The starting design was a nanobody modelled against a zinc finger CGNR domain-containing protein from Actinomycetes. All structures and binding outcomes described here came from prediction, and none was measured. Residues were numbered sequentially along each chain, without an antibody numbering scheme.

Target sequence: MTFEFIADRPVLDFLPTLAERGHADVEQLTAPRDVADWAVQAGIVERPPAVDDAGLSHAKGLREAMFRLVQALINDTEPIRADRELVNAAAAEPLPALRLEADGVHRDGDLAAVLAVLARDCLELHASDDRLALRWCADEHCTRAFVDRSRGARRRWCGMRGCGDRAKAAAYRQRRRTPAP

Starting nanobody: DVQLVESGGGLVHPGGSLRLSCAASGRTLSSFAVGWFRQAPGKDREFVAAIYHIDGVTYYADSVQGRFTISRDNDKNSVYLQMNSLKPEDTAVYYCAALGPREPLLTEENAKYWGRGTQVTVSS

Folding the sequences together gives this model.
Amino acid sequence: MTFEFIADRPVLDFLPTLAERGHADVEQLTAPRDVADWAVQAGIVERPPAVDDAGLSHAKGLREAMFRLVQALINDTEPIRADRELVNAAAAEPLPALRLEADGVHRDGDLAAVLAVLARDCLELHASDDRLALRWCADEHCTRAFVDRSRGARRRWCGMRGCGDRAKAAAYRQRRRTPAP
Amino acid sequence: DVQLVESGGGLVHPGGSLRLSCAASGRTLSSFAVGWFRQAPGKDREFVAAIYHIDGVTYYADSVQGRFTISRDNDKNSVYLQMNSLKPEDTAVYYCAALGPREPLLTEENAKYWGRGTQVTVSS
């Protein structure tokens, strides 16, 4: 499977691997290899780490904990203690090893190292001014969050192909309707 | 959309136990926080407990912590509230409620879907 990478932060591309939450509920991580493939496509590691069924379950659990932390951050509410503890534990694991090779920087690590990158990115988001520009995509079926770097805080869409098309099509139809006298 | 139906209410003596059920229809609860509120006569509706259906993470009001346990059954698209060590002040109509995917915590203000309620009476 080819995943989408449109956010400035890796955690914000990981969270939507469960897409259209509360609508279609599209799970994109259906097998252990999907997590490994995501990690390579995200550029976190060069080679796919070993992932078993327990690793898949753990990665998905961490994703949901981080999603709820992002929800709490956007809504300015207290996070659930269990979610905070799980993300802190993941973030405490060693990061991937970096090596400079003739053709560039190579990254090597296991699943715990991949998840540590994501958990640390989630925590760094909480410590960053980026938290102040963190917003939900305005497309009602999309559950992507993004950091709005636009001047004047005017960005409404996450940047996914098709996000915004429903609203733009509806606005076009609304403008062409004749108001009742 | 989502329809929520509560059951399991009734009359019980102080110190007793009761198990409430909330069955959902229309859509699966997989991405929703689902939980319970209660309303005693003459009082505002208050939060009791919630669970995130997808991974089973729970949270509780201080007044019921340690006495009530919320759980889920994904196959039956249902949520349960086990109420132990019941007290007269637990007497209320208990409502099942569900939240949409963008809200972090289930509150009365942000609940999207509500059941009709089930009466729990704790009386000596």

In CDR1, the binder's R27, S30, S31 and F32 met the target loop spanning R21 to D25. In CDR2, Y52, I54, D55, V57 and Y59 covered the target's helical E64 and R68 and the loop residue I80. The CDR3 stretch from P101 to L105 ran past target Q71 and N75, with R102 reaching W136 and the loop beyond it. All substitutions were made in the binder, each candidate being compared with the parent sequence, the best design at that point.

When introduced into this binder, I54L had little effect on predicted binding. Leucine rested against target E64 as isoleucine had, suggesting that either aliphatic shape suited this CDR2 site. The parent sequence was kept.

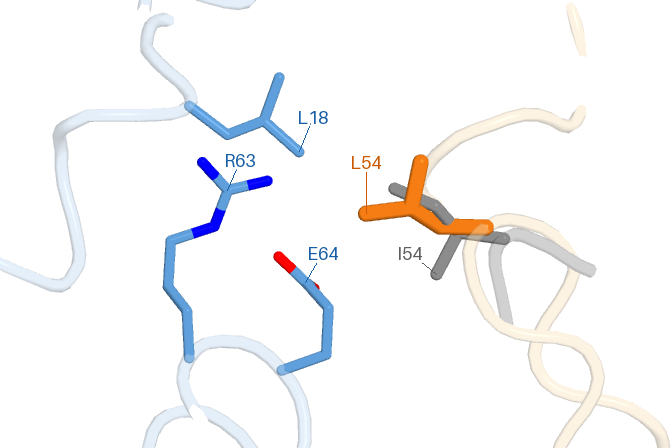
I54L near target L18, R63 and E64, with the old side chain in gray, the new one in orange and target residues in blue. These views use one predicted model apiece and draw its polar contacts as dashes; a bond that most other predictions lack is treated as absent in the text.

Given S31P/P104S, the model expected essentially unaltered binding. Proline at 31 gave up serine's contact with target R21 and hydrogen bond to D25. In CDR3, S104 kept Q71 and A72 but traded contact with N75 for a hydrogen bond to T77. The binder's E103 also gained a bond to N75, while R102 lost one to the D139 backbone. Gains and losses may have cancelled, and neither substitution was retained.

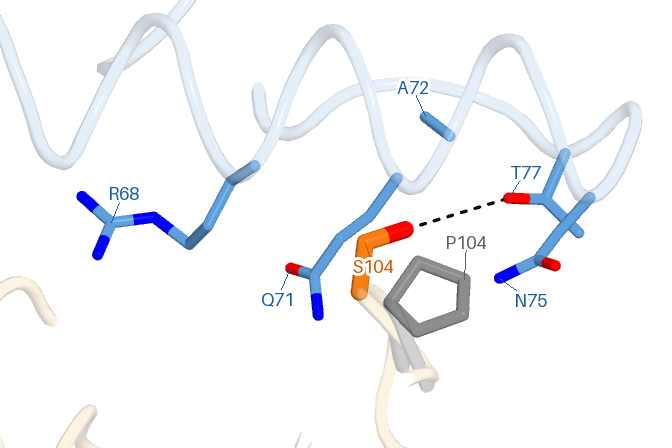
P104S beside target Q71, A72, N75 and T77.

In the S31N/P104L variant, predicted recognition of the target was poorer than in the parent sequence. No reliable pose emerged, so the new contacts were unknown. Leucine may have been too bulky where proline had fitted against target Q71, A72 and N75, but asparagine could equally have disturbed the contact with D25. The pair was discarded.

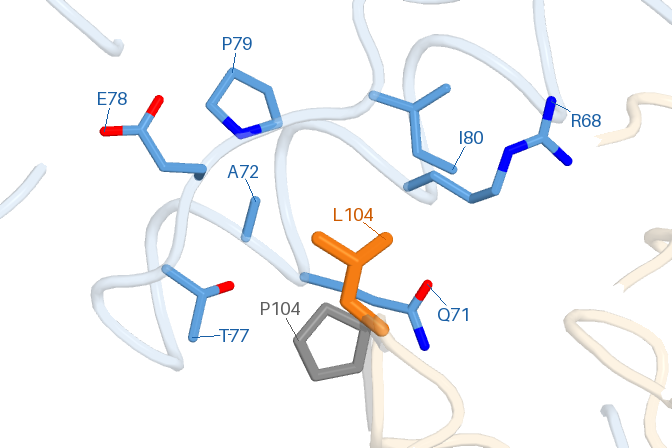
P104L with target Q71, A72, T77 and neighbouring residues.

The computed effect of R27K on binding was roughly neutral. Arginine had hydrogen-bonded to the backbone of target G22 and H23, whereas lysine reached only G22. The bond to H23 thus appeared dispensable, although the parent sequence remained unchanged.

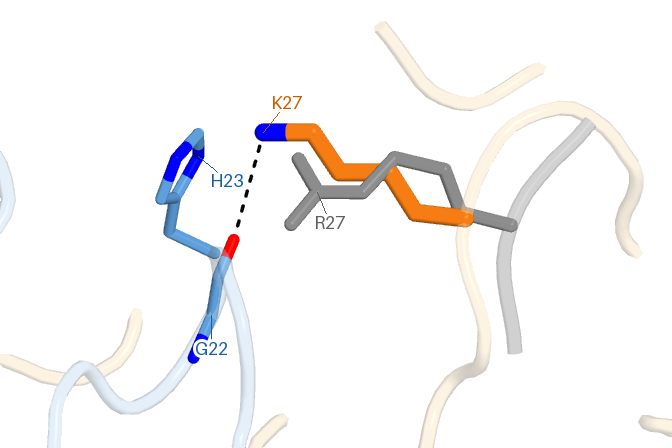
R27K beside target G22 and H23.

Introducing A33P/H53W impaired predicted binding. Neither original residue had touched the target consistently, and the candidate could not be placed with confidence, so contacts offered no explanation. Proline's rigid backbone or tryptophan's bulk might have distorted the binding loops. Both were dropped.

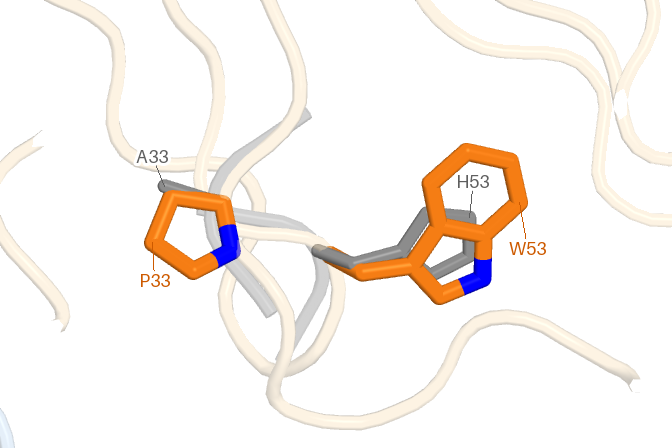
The A33P/H53W substitutions, with no target residue close enough to be drawn.

With V57K, the model expected greatly diminished binding and settled on no dependable pose. Valine had lain against target R68. Lysine probably replaced a compact nonpolar contact with a long, positively charged chain beside another positive charge. V57 was kept.

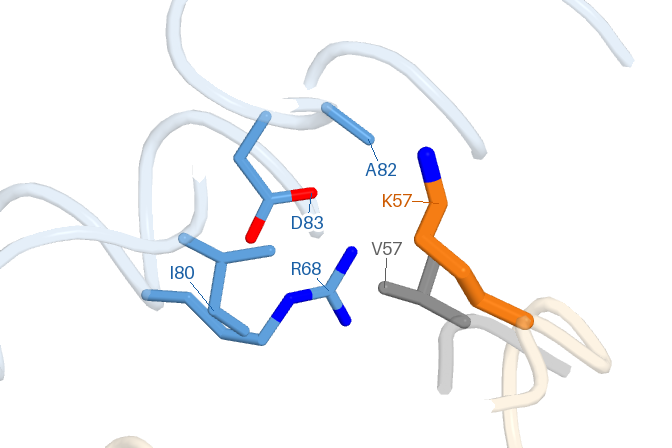
V57K near target R68, I80, A82 and D83.

For R27H/V57F, modelled recognition was poorer, and the pose was uncertain. Histidine may have been too short for arginine's bonds to the target's G22 and H23 backbone, or phenylalanine too large beside R68. The latter reading would fit V57K, but the pairing prevented attribution, and neither was adopted.

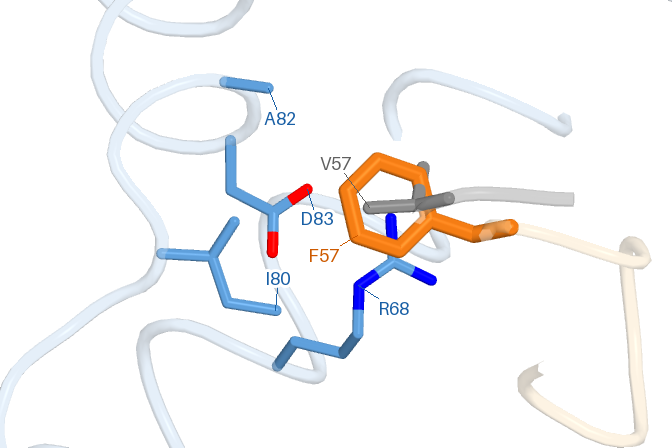
V57F near target R68, I80, A82 and D83.

The effect of Y52G was a large reduction in predicted binding. Tyrosine had lain against both target R68 and I80, and without it no convincing complex was obtained. Glycine presumably removed that broad contact surface and may also have loosened CDR2. Y52 was retained.

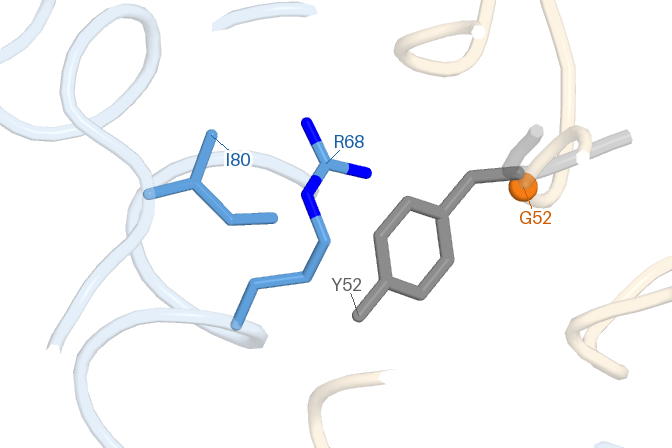
Y52G beside target R68 and I80.

Placed in the parent sequence, D55G/Y59F severely impaired modelled binding and left the pose unresolved. D55 had touched target E64 and formed a salt bridge with R68, which glycine could not do. Phenylalanine preserved the ring of Y59, which had met I80, so the lost salt bridge was the likelier, though unproven, cause. The candidate was set aside.

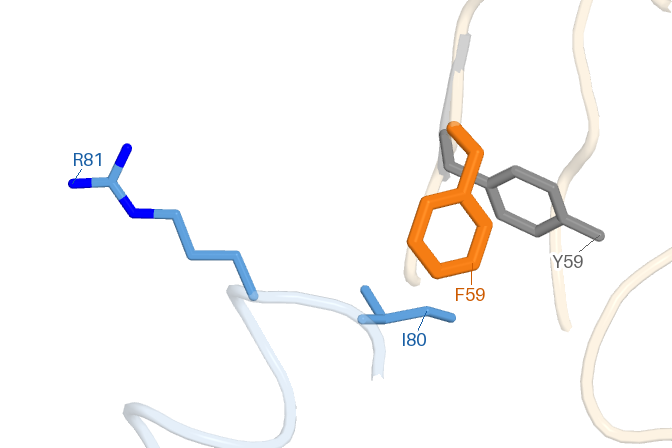
Y59F near target I80 and R81, with the variant superimposed on the earlier design's pose.

Given D55I/R102Y, expected binding was greatly diminished, with no trustworthy placement. Isoleucine removed the charge that had paired with target R68. Tyrosine replaced an arginine that had lain against W136 and donated hydrogen bonds to the backbone of C137, D139 and C142. Either loss could have sufficed, and neither substitution was kept.

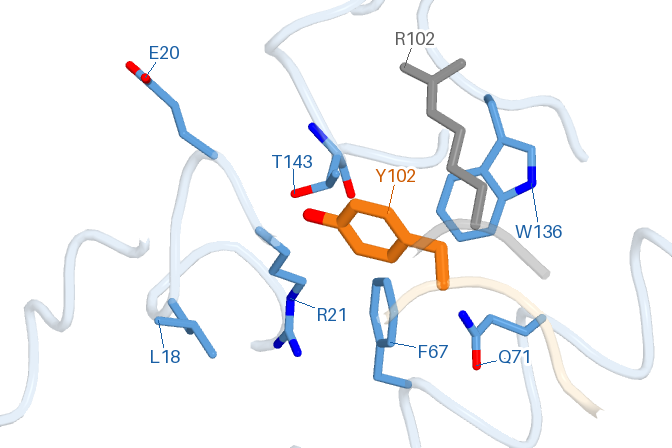
R102Y among target R21, F67, Q71, W136 and T143, with the variant overlaid on the earlier design's pose.

In the R102D/P104T variant, predicted recognition was far poorer and the binding geometry undetermined. Aspartate lacked arginine's reach and hydrogen-bond donors, and would have brought negative charge toward target D139 and E140. Since serine had been tolerated at 104 in another pair, R102D seemed the more probable cause. The parent sequence stood.

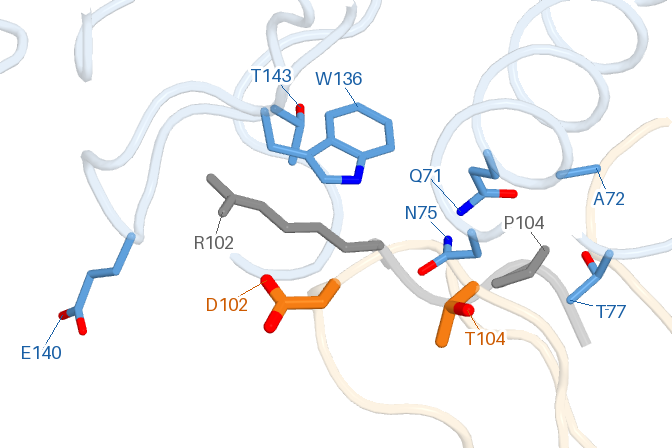
R102D/P104T near target Q71, N75, W136 and E140, with the variant superimposed on the earlier design's pose.

Judged against the parent sequence, S31T/E108P improved predicted binding. The contacts did not explain this: T31 only grazed target G22, whereas serine had engaged R21 and D25, and position 108 had no persistent contact before or after. Proline may have stiffened CDR3, but neither substitution was tested alone. This candidate became the parent sequence.

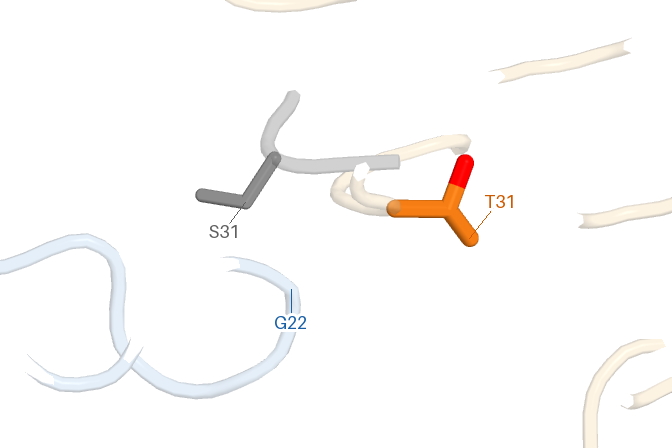
S31T beside target G22, with the old binder superimposed on the new pose.

When introduced into that background, L99V/L106Y improved computed binding. Neither CDR3 position engaged the target steadily in either form, although the binder's T31 now sat more firmly against target G22. An indirect effect on loop shape was plausible. Both substitutions were carried forward.

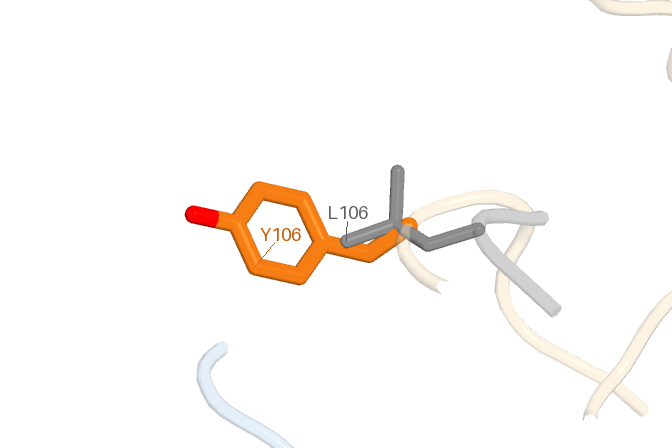
L106Y, with no target residue near enough to be drawn.

With Y52M/N110M, the model expected much weaker binding. In the current parent sequence, Y52 hydrogen-bonded to target E64 and lay against E64 and R68; methionine kept only the R68 contact. M110 exchanged asparagine's marginal contact with N75 for one with T77, which the binder's Y106 also reached. Together with Y52G, this suggested a need for tyrosine at 52, though N110M may have contributed. The pair was rejected.

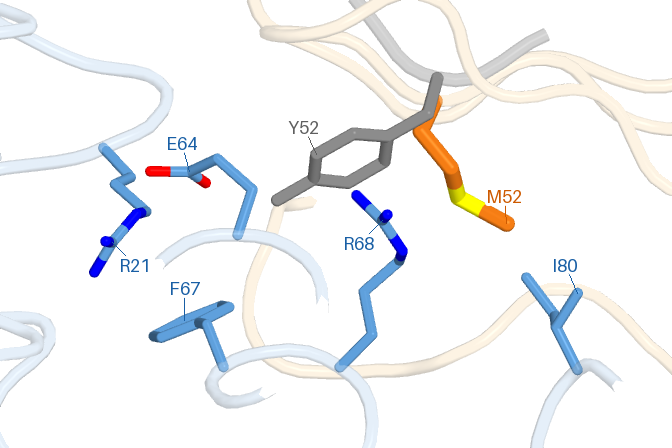
Y52M among target R21, E64, F67, R68 and I80.

For T31K/P104V, predicted recognition was about equal to that of the parent sequence. K31 kept the contact with target G22 and added a hydrogen bond to the H23 backbone and a salt bridge to D25. V104 retained Q71 and N75 and added A72. The extra contacts brought no evident benefit, perhaps because immobilizing and desolvating a lysine carries a cost. Neither was adopted.

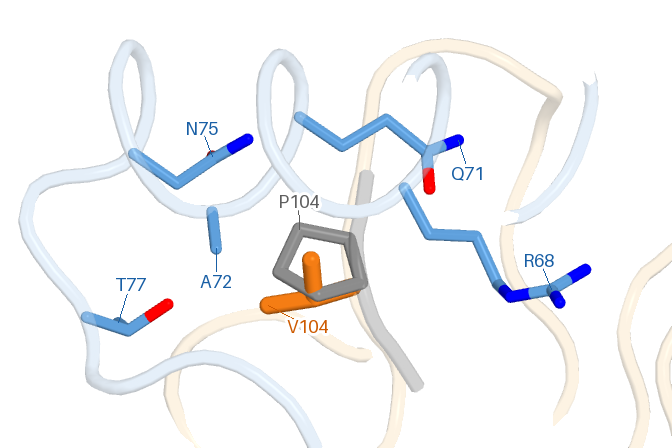
P104V beside target Q71, A72, N75 and T77.

The effect of H53L on predicted binding was a large improvement. Histidine had only brushed target D25, and leucine made no lasting contact, so the benefit was probably indirect. The binder's S30 regained its hydrogen bond to D25, and T31 shifted its packing from G22 to L18 and R21, while I54 lost contact with L18 and P101 with T143. Leucine may have let CDR1 seat better than the ring of histidine allowed, a reading compatible with the poorer result of the tryptophan-containing pair. H53L was retained.

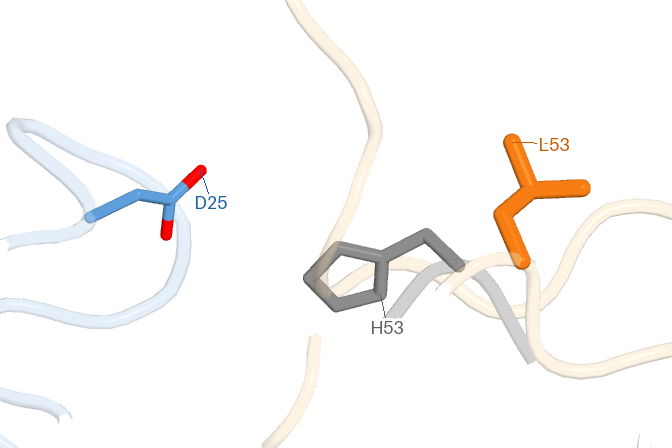
H53L near target D25.

This last candidate, carrying S31T/H53L/L99V/L106Y/E108P, was the best overall. It had a confidently modelled interface and was predicted to bind far better than the starting design.

Final nanobody: DVQLVESGGGLVHPGGSLRLSCAASGRTLSTFAVGWFRQAPGKDREFVAAIYLIDGVTYYADSVQGRFTISRDNDKNSVYLQMNSLKPEDTAVYYCAAVGPREPLYTPENAKYWGRGTQVTVSS

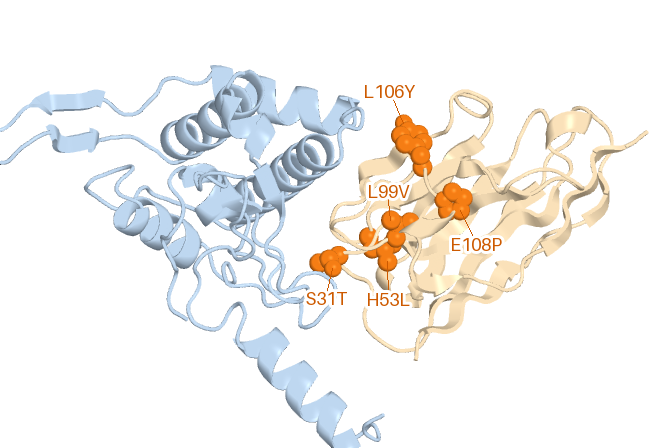
The final complex, with the target in pale blue, the binder in pale orange and side chains differing from the start as orange spheres.

Taken together, the predictions favored a binder that held three regions of the target. Around target R68 and I80, they favored tyrosine at 52, a carboxylate at 55 for the salt bridge and compact valine at 57, with isoleucine or leucine at 54 against E64. In CDR3, they favored arginine at 102 against target W136 and the C137 backbone, while the main chain from 101 to 103 bonded to Q71 and N75. At the target loop from L18 to D25, they favored small hydroxyl residues at 30 and 31 and a long basic residue at 27, though 31 admitted alternatives, as did 104.

The predictions argued against removing the ring at 52 or placing lysine at 57 and, on the evidence of paired substitutions only, against replacing D55 or R102. Additional contacts did not in themselves help. The computed gains came with those anchors intact and changes around them, most clearly leucine at 53, which itself made no steady contact with the target.